# Mutating a minibinder against LptE

The target was the LPS-assembly lipoprotein LptE from a Pseudomonadota bacterium.

Target sequence: MIAAAGAAVALAPGCGFRPLYGAKSLGAVDSKLAQVKIGIIPDRVGQQLHNYLLDRINRKGRPKKPLYLLSVVIKLETERQAFEPDETATRAKLIFTADFKLQEIETETILLKNWARSVNSYNIVTSAIATRSAELDATDRAARDVSEEIRSLLAMYFQRRAAEPKS

Starting binder: SDKIEKLIEKLVKEVKKSNGNYDKAIEIAIELIRELAKKIGDDEKAVYYVVAALQWNVGDNEKFFKKLMKKLLEIGLGDSEWAEDYLDQ

Computed backbone of the complex, before any changes:
């Protein structure tokens, strides 16, 4: 099946439907995402998220003349859970929140301000090294999940903007 | 604290009015980082906090951040691996 056929199917929605967007609409959103500069996100977890965002938003490389700036701030929280009778925690919940905003660089106008969150649990075991490894794995999964959600929210924004009449 | 907040405001204003000469902004940033590092006992976290506050308030000024990372490496403040990774991109 050729991608051009997918655009034709989008004109006939119904039960068992296909998405209402076509190949041109996907290309236009990808073109807009390619013009987003991803700002510095400090800390090692920030570097992980930044790399996941690059892979999803700037697939063809960083923009030479970006039109948009994505700013992100991470907040990590850990909640201990599942206690033994001696009140020793056996599980932890990692709450990874990324607050973000999309700005037009020329005007500094905030176009979108939102957040993305991923919650992951991991085991606390007697080995400190094994527990640290589980925490790092949970953090990596959360960064990947959050990067996908941010891309999706940006894509939805650009798709909606493309559908609006010019004012 | 009031001192940290005033230094953040001062730093943001200085970066915004600078047009390529960031020497004064770097001085303010180092002062802010050292004050915060003293208060929280962690110079790596202090750098991360100050950089997060800056990029949120003034955007990703690459020229400023490159000069800041070079200065931090020169004086041995913060997370040297992270600063080197930033400069190598």
């Amino acid at each position: 099946m050729i991608a051009a056929a997918g655009a034709a199917v989008a004109l006939a929605p119904g039960c068992g439907f296909r998405p209402l967007y076509g190949a041109k609409s996907l290309g236009a959103v990808d073109s807009k995402l390619a013009q987003v500069k991803i700002g510095i996100i400090p800390d090692r977890v920030g570097q992980q998220l930044h790399n996941y965002l690059l892979d999803r938003i700037n697939r063809k490389g960083r923009p030479k003349k970006p039109l948009y700036l994505l700013s992100v701030v991470i907040k990590l929280e850990t909640e201990r859970q599942a206690f033994e009778p001696d009140e020793t925690a056996t599980r932890a919940k990692l709450i990874f929140t990324a607050d973000f905003k999309l700005q037009e660089i020329e005007t500094e106008t905030i176009l979108l301000k939102n957040w993305a969150r991923s919650v992951n649990s991991y085991n606390i075991v007697t080995s400190a090294i094994a527990t640290r490894s589980a925490e790092l794995d949970a953090t990596d999964r959360a960064a990947r999940d959050v990067s996908e959600e941010i891309r999706s929210l940006l894509a939805m924004y650009f798709q909606r903007r493309a559908a609006e009449p010019k004012s | 604290s009031d001192k940290i907040e005033k230094l953040i405001e001062k730093l943001v204003k200085e970066v915004k009015k600078s047009n390529g000469n960031y020497d004064k902004a770097i001085e303010i940033a180092i002062e802010l980082i050292r004050e915060l590092a003293k208060k929280i006992g962690d110079d790596e976290k202090a750098v991360y906090y100050v950089v997060a506050a800056l990029q949120w308030n003034v955007g990703d000024n690459e020229k400023f951040f490159k000069k800041l990372m070079k200065k931090l490496l020169e004086i041995g403040l913060g997370d040297s691996e992270w600063a080197e990774d930033y400069l190598d991109q």

All structures were predicted, and all outcomes were computed from them rather than measured.

1. With the starting binder as the reference, the first round mutated tyrosine 48 to alanine, tryptophan 56 to asparagine, aspartate 60 to glutamate and aspartate 79 to phenylalanine. The modelled interface deteriorated sharply. Tyr48 had rested on target Pro42 and Asp43, Tryptophan 56 had covered the target strands around Val73 and Lys101, and Asp60 and Asp79 had paired with target Lys37 and Arg44, respectively. The variant could not be placed reliably, perhaps because it lost aromatic packing.

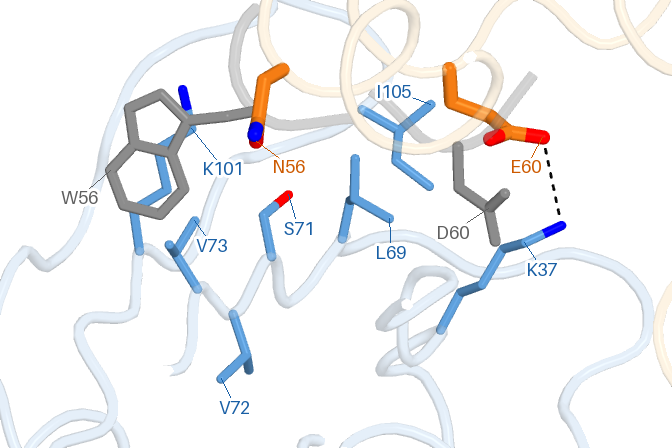
Tryptophan 56 to asparagine and aspartate 60 to glutamate, with old side chains gray, new ones orange and target residues, including Lys37, Val73 and Lys101, blue. Only one of the repeated predictions is pictured each time, with dashes for its possible hydrogen bonds; a bond that most other predictions lack is treated as absent in the text.

2. Tyrosine 49 to arginine, valine 51 to alanine, glutamine 55 to glutamate and aspartate 60 to tyrosine were together predicted to improve binding, and became part of the reference. In a shifted pose, Arg49 formed a salt bridge with target Asp43, where tyrosine had made no lasting contact. Ala51 kept target Ile40 but lost Pro42, while Glu55 hydrogen-bonded to the Ile40 backbone. Tyr60 exchanged aspartate's polar bonds for packing against target Lys37, Pro66 and Ile105, whose aliphatic surfaces can accommodate a ring. No single mutation could be credited.

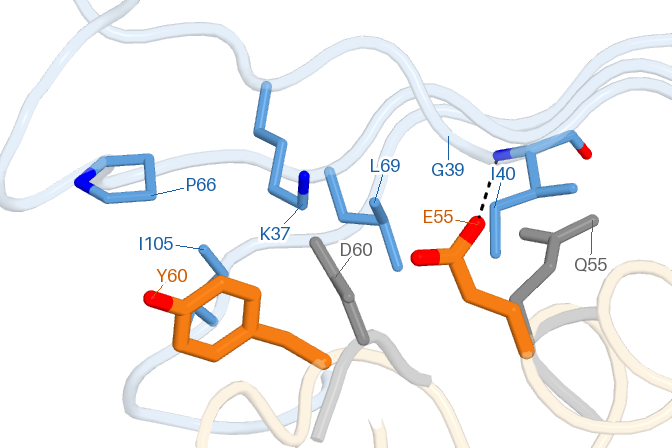
Aspartate 60 to tyrosine and glutamine 55 to glutamate near target Lys37, Ile40 and Pro66, with the old binder superimposed on the new pose.

3. Mutating lysine 45 to glutamine, tyrosine 48 to methionine and lysine 70 to arginine improved the modelled interface, and all three were retained. Gln45 settled against target Asp43, which lysine had only grazed. The flexible Met48 preserved contact with target Pro42 and reached Gln47, while binder Arg49 also gained packing against Pro42. Position 70 made no consistent contact before or after.

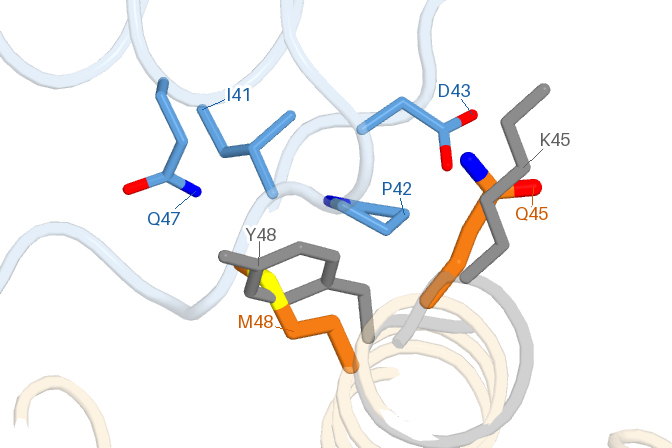
Tyrosine 48 to methionine and lysine 45 to glutamine beside target Pro42, Asp43 and Gln47.

4. The variant carrying isoleucine 26 to valine and glutamate 62 to aspartate was superior by the score and became the reference. Neither position engaged the target steadily in either form, but binder Glu55 acquired a salt bridge with target Lys37. The benefit of shortening these side chains was therefore probably indirect.

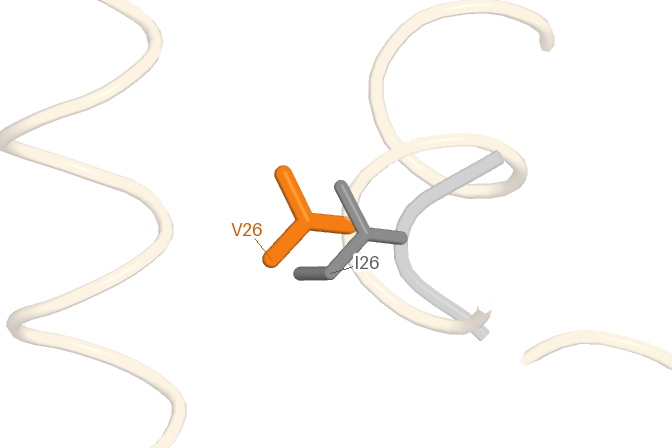
Isoleucine 26 to valine, with no target residue near enough to show.

5. Glutamate 55 to lysine with tyrosine 86 to leucine was predicted to impair binding severely. No dependable pose emerged. The charge reversal plausibly turned attraction to target Lys37 into repulsion, although removing the Tyr86 ring from target Ile40 may also have mattered. The round 4 design remained the reference.

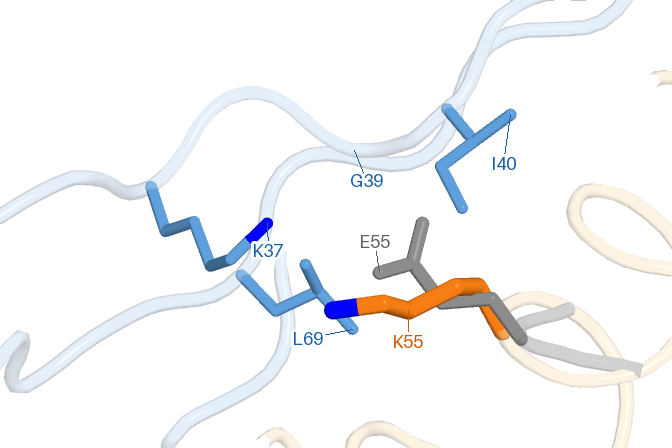
Glutamate 55 to lysine, overlaid on the reference pose near target Lys37, Ile40 and Leu69.

6. This round combined glutamine 45 to histidine, glutamate 55 to histidine, tryptophan 56 to glutamate and tyrosine 86 to glutamate. The result was far inferior by the score, and its placement was uncertain. In the reference, Trp56 lay across target Ser71, Val72, Val73 and Lys101, and Tyr86 against Ile40. Carboxylates are costly to bury and probably replaced these rings poorly, while histidine could not supply the negative charge of Glu55.

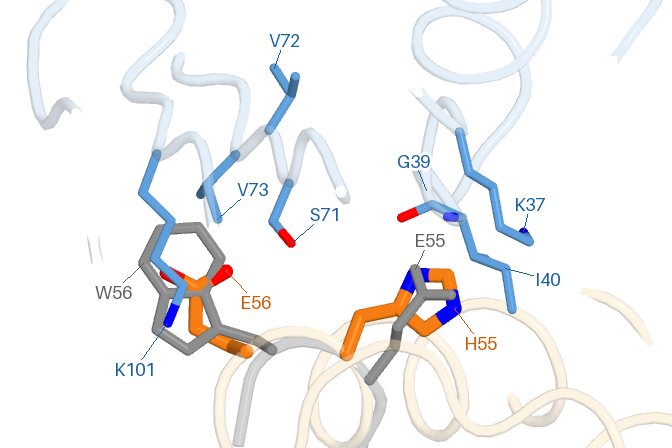
Tryptophan 56 to glutamate and glutamate 55 to histidine, overlaid on the reference pose near target Lys37, Val73 and Lys101.

7. With arginine 49 to glutamate, tyrosine 60 to leucine and phenylalanine 65 to methionine, the modelled interface deteriorated greatly. The new contacts could not be established. Glu49 may have repelled target Asp43, arginine's former partner, and the other mutations removed rings that had rested on target Pro66 and Ile40.

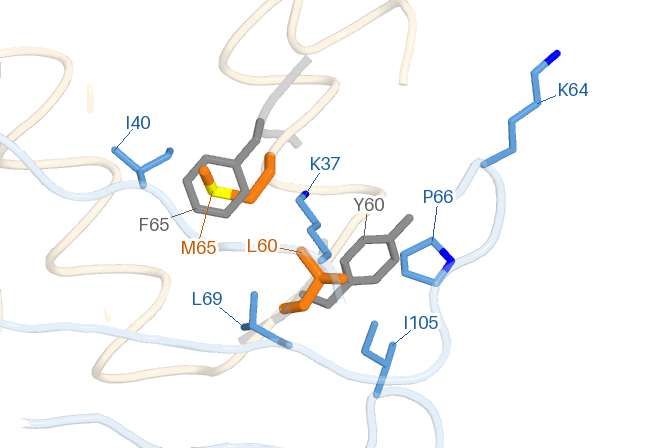
Tyrosine 60 to leucine and phenylalanine 65 to methionine near target Lys37, Ile40, Pro66 and Ile105.

8. Arginine 49 to alanine, tyrosine 60 to phenylalanine and tyrosine 86 to phenylalanine gave a markedly inferior score. Both phenylalanines kept the packing partners of the tyrosines. Ala49, however, lost the salt bridge to target Asp43 and scarcely reached Pro42, and binder Glu55 lost its bridge to target Lys37. The missing charge pairs offered the likeliest explanation, though a role for the hydroxyls was not excluded.

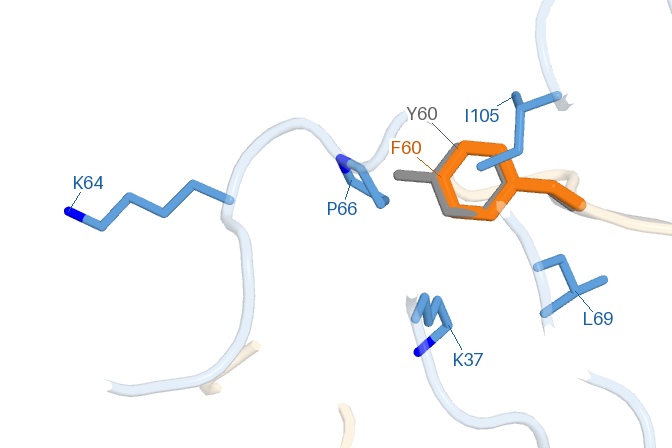
Tyrosine 60 to phenylalanine beside target Lys37, Pro66 and Ile105.

9. Mutating glutamate 55 to valine and tyrosine 60 to arginine was predicted to impair binding greatly, and left the pose unresolved. A valine side chain could not reproduce glutamate's bonds to target Lys37 and the Ile40 backbone. Arginine may also have brought an unfavorable positive charge near Lys37.

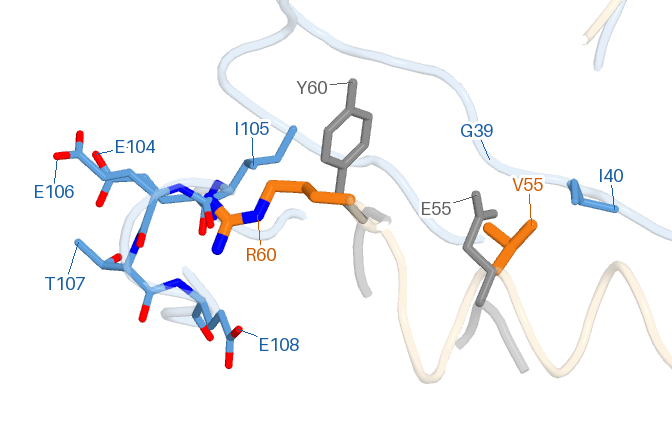
Tyrosine 60 to arginine and glutamate 55 to valine, overlaid on the reference pose near target Gly39, Ile40, Ile105 and Glu106.

10. Methionine 48 to isoleucine, glutamate 55 to glutamine, methionine 69 to tyrosine and tyrosine 86 to asparagine produced a design inferior by the score. Ile48 held target Pro42 but lost Asp43 and Gln47. Asn86 only brushed target Ile40, as position 69 did before and after. Gln55 gave up the salt bridge to target Lys37 yet kept the hydrogen bond to the Ile40 backbone, which may have helped limit the decline.

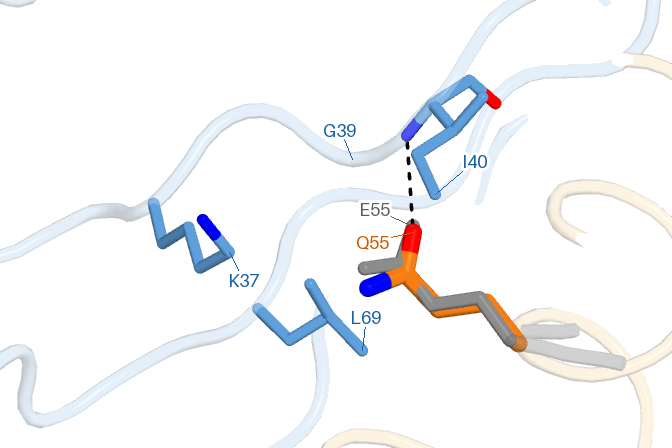
Glutamate 55 to glutamine among target Lys37, Gly39, Ile40 and Leu69.

11. The next variant carried glutamate 55 to methionine, tyrosine 60 to arginine, methionine 69 to alanine and glutamine 89 to asparagine. Its modelled interface deteriorated severely, with no trustworthy arrangement of the chains. Methionine offered length without glutamate's carboxylate, and arginine replaced the ring that had met target Pro66 and Ile105. Shortening Met69 and Gln89, formerly beside target Ile40 and Arg62, may have added to the loss.

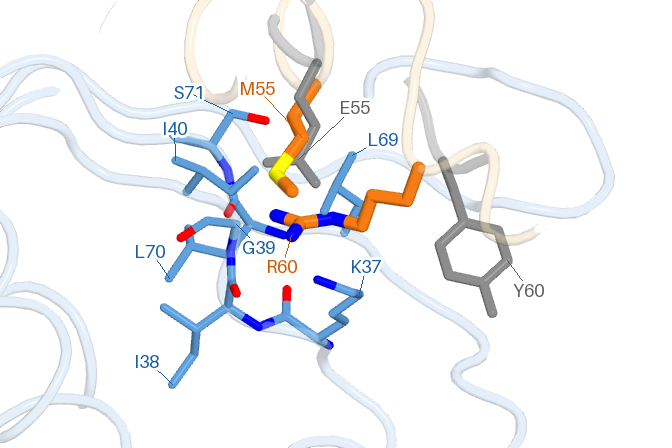
Glutamate 55 to methionine and tyrosine 60 to arginine, overlaid on the reference pose near target Lys37, Ile40 and Leu69.

12. Together, glutamate 55 to valine, tryptophan 56 to arginine, tyrosine 60 to glutamine and phenylalanine 65 to serine were predicted to impair binding heavily. The binder found no convincing position. Polar side chains had replaced the rings covering target Val73, Pro66 and Ile40, while position 55 had become nonpolar, so several mismatches probably coincided.

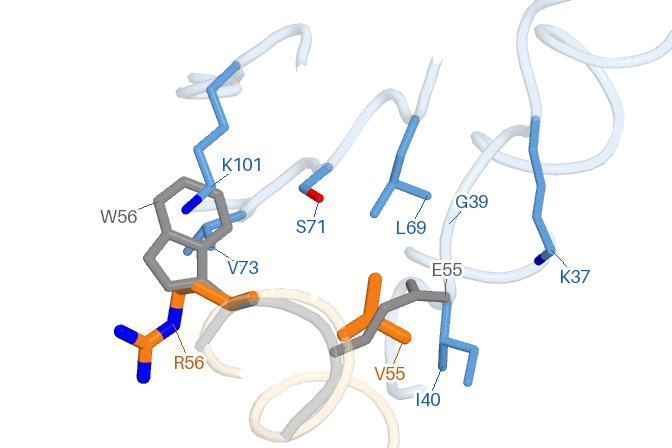
Tryptophan 56 to arginine and glutamate 55 to valine, overlaid on the reference pose near target Ile40, Val73 and Lys101.

13. Phenylalanine 65 to glutamate with methionine 69 to lysine proved far inferior by the score. Phe65 had packed against target Ile40, with Met69 at its fringe, but neither charged replacement maintained contact. Binder Ala51 also left Ile40, and the bridge from Glu55 to target Lys37 disappeared. Binder Met48 and Glu55 gained contact with Ile40 without making up the loss, suggesting that this hydrophobic residue needed nonpolar cover from the binder's fourth helix.

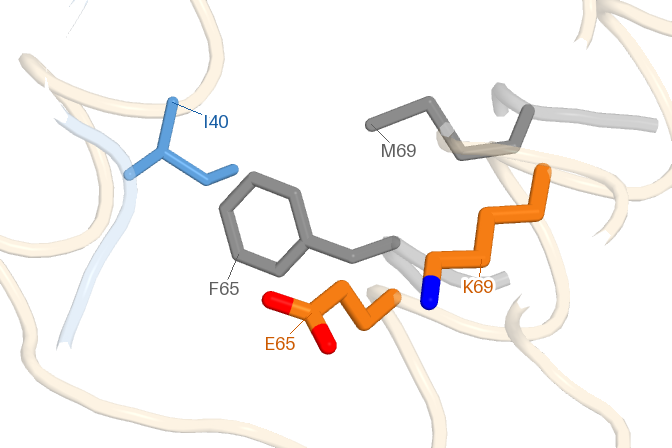
Phenylalanine 65 to glutamate and methionine 69 to lysine near target Ile40.

14. After mutation of glutamate 55 to glycine, tyrosine 60 to phenylalanine and phenylalanine 65 to tyrosine, the modelled interface deteriorated steeply. Without a reliable pose, the cause could only be inferred. Glycine removed the side chain that bonded to target Lys37 and Ile40 and may have loosened the binder's third helix, while Tyr65 added a hydroxyl to a ring that had faced Ile40.

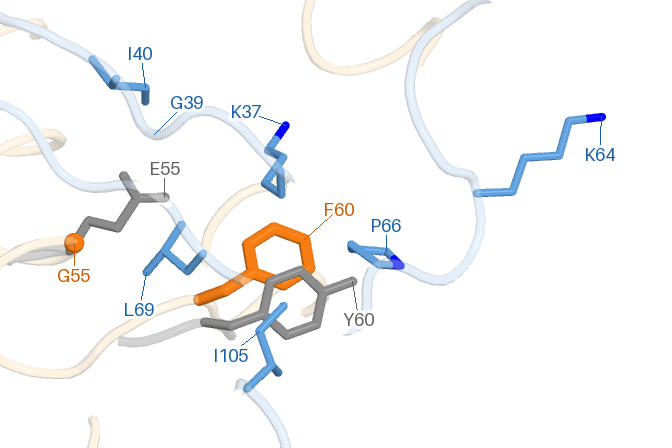
Tyrosine 60 to phenylalanine and glutamate 55 to glycine near target Lys37, Ile40 and Pro66.

15. Methionine 48 to leucine, glutamate 55 to methionine, tyrosine 60 to valine and glutamine 89 to glutamate were predicted to impair binding strongly. The pose was too uncertain to show whether Glu89 paired with target Arg62 or Leu48 stayed on Pro42. Met55 again lacked the carboxylate, and Val60 was probably too small to span target Lys37, Pro66 and Ile105.

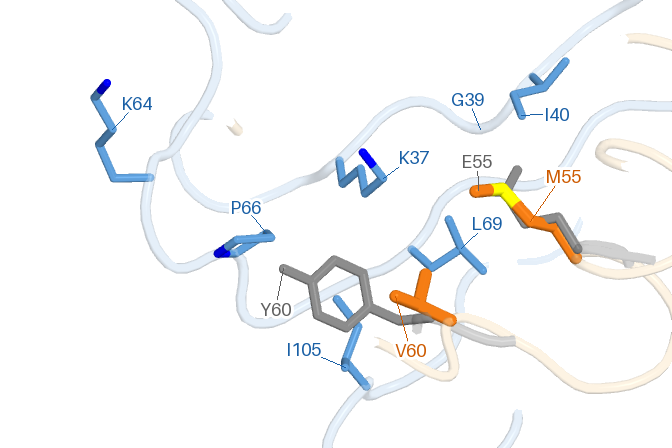
Glutamate 55 to methionine and tyrosine 60 to valine near target Lys37, Ile40, Pro66 and Ile105.

The best design was the round 4 reference, which carried the mutations of rounds 2, 3 and 4 and was far superior to the start by the score.

Final binder: SDKIEKLIEKLVKEVKKSNGNYDKAVEIAIELIRELAKKIGDDEQAVMRVAAALEWNVGYNDKFFKKLMRKLLEIGLGDSEWAEDYLDQ

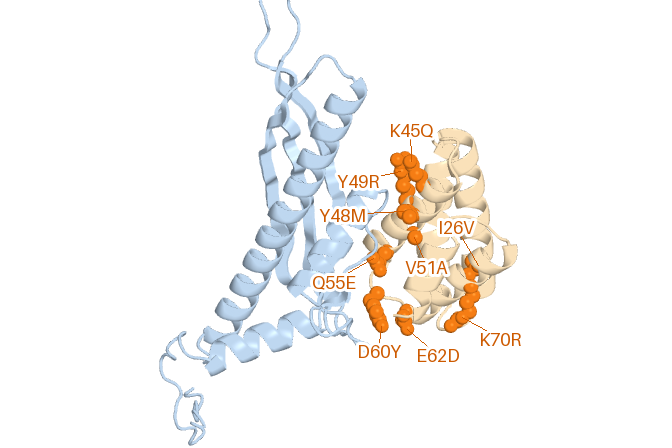
The final complex, with the target pale blue, the binder pale orange and side chains that differ from the start as orange spheres.

Against LptE, the predictions favored nonpolar cover for target Ile40 and Pro42. In the confidently modelled final interface, binder Ala51, Ala52, Phe65, Trp82 and Tyr86 surrounded Ile40, and Met48 rested on Pro42. They also favored large rings at binder positions 56 and 60, with tryptophan on the target strands and tyrosine against target Lys37, Pro66 and Ile105. Complementary charges accompanied this packing: binder Arg49, Glu55 and Asp85 paired with target Asp43, Lys37 and Arg62, respectively, and Glu55 also bonded to the Ile40 backbone.

The predictions disfavored variants that removed or reversed the charges at binder positions 49 and 55, put charged residues at 65 and 69, or gave up the interface's rings at 56, 60 and 86. Because every round combined mutations, the contribution of each position remained an inference.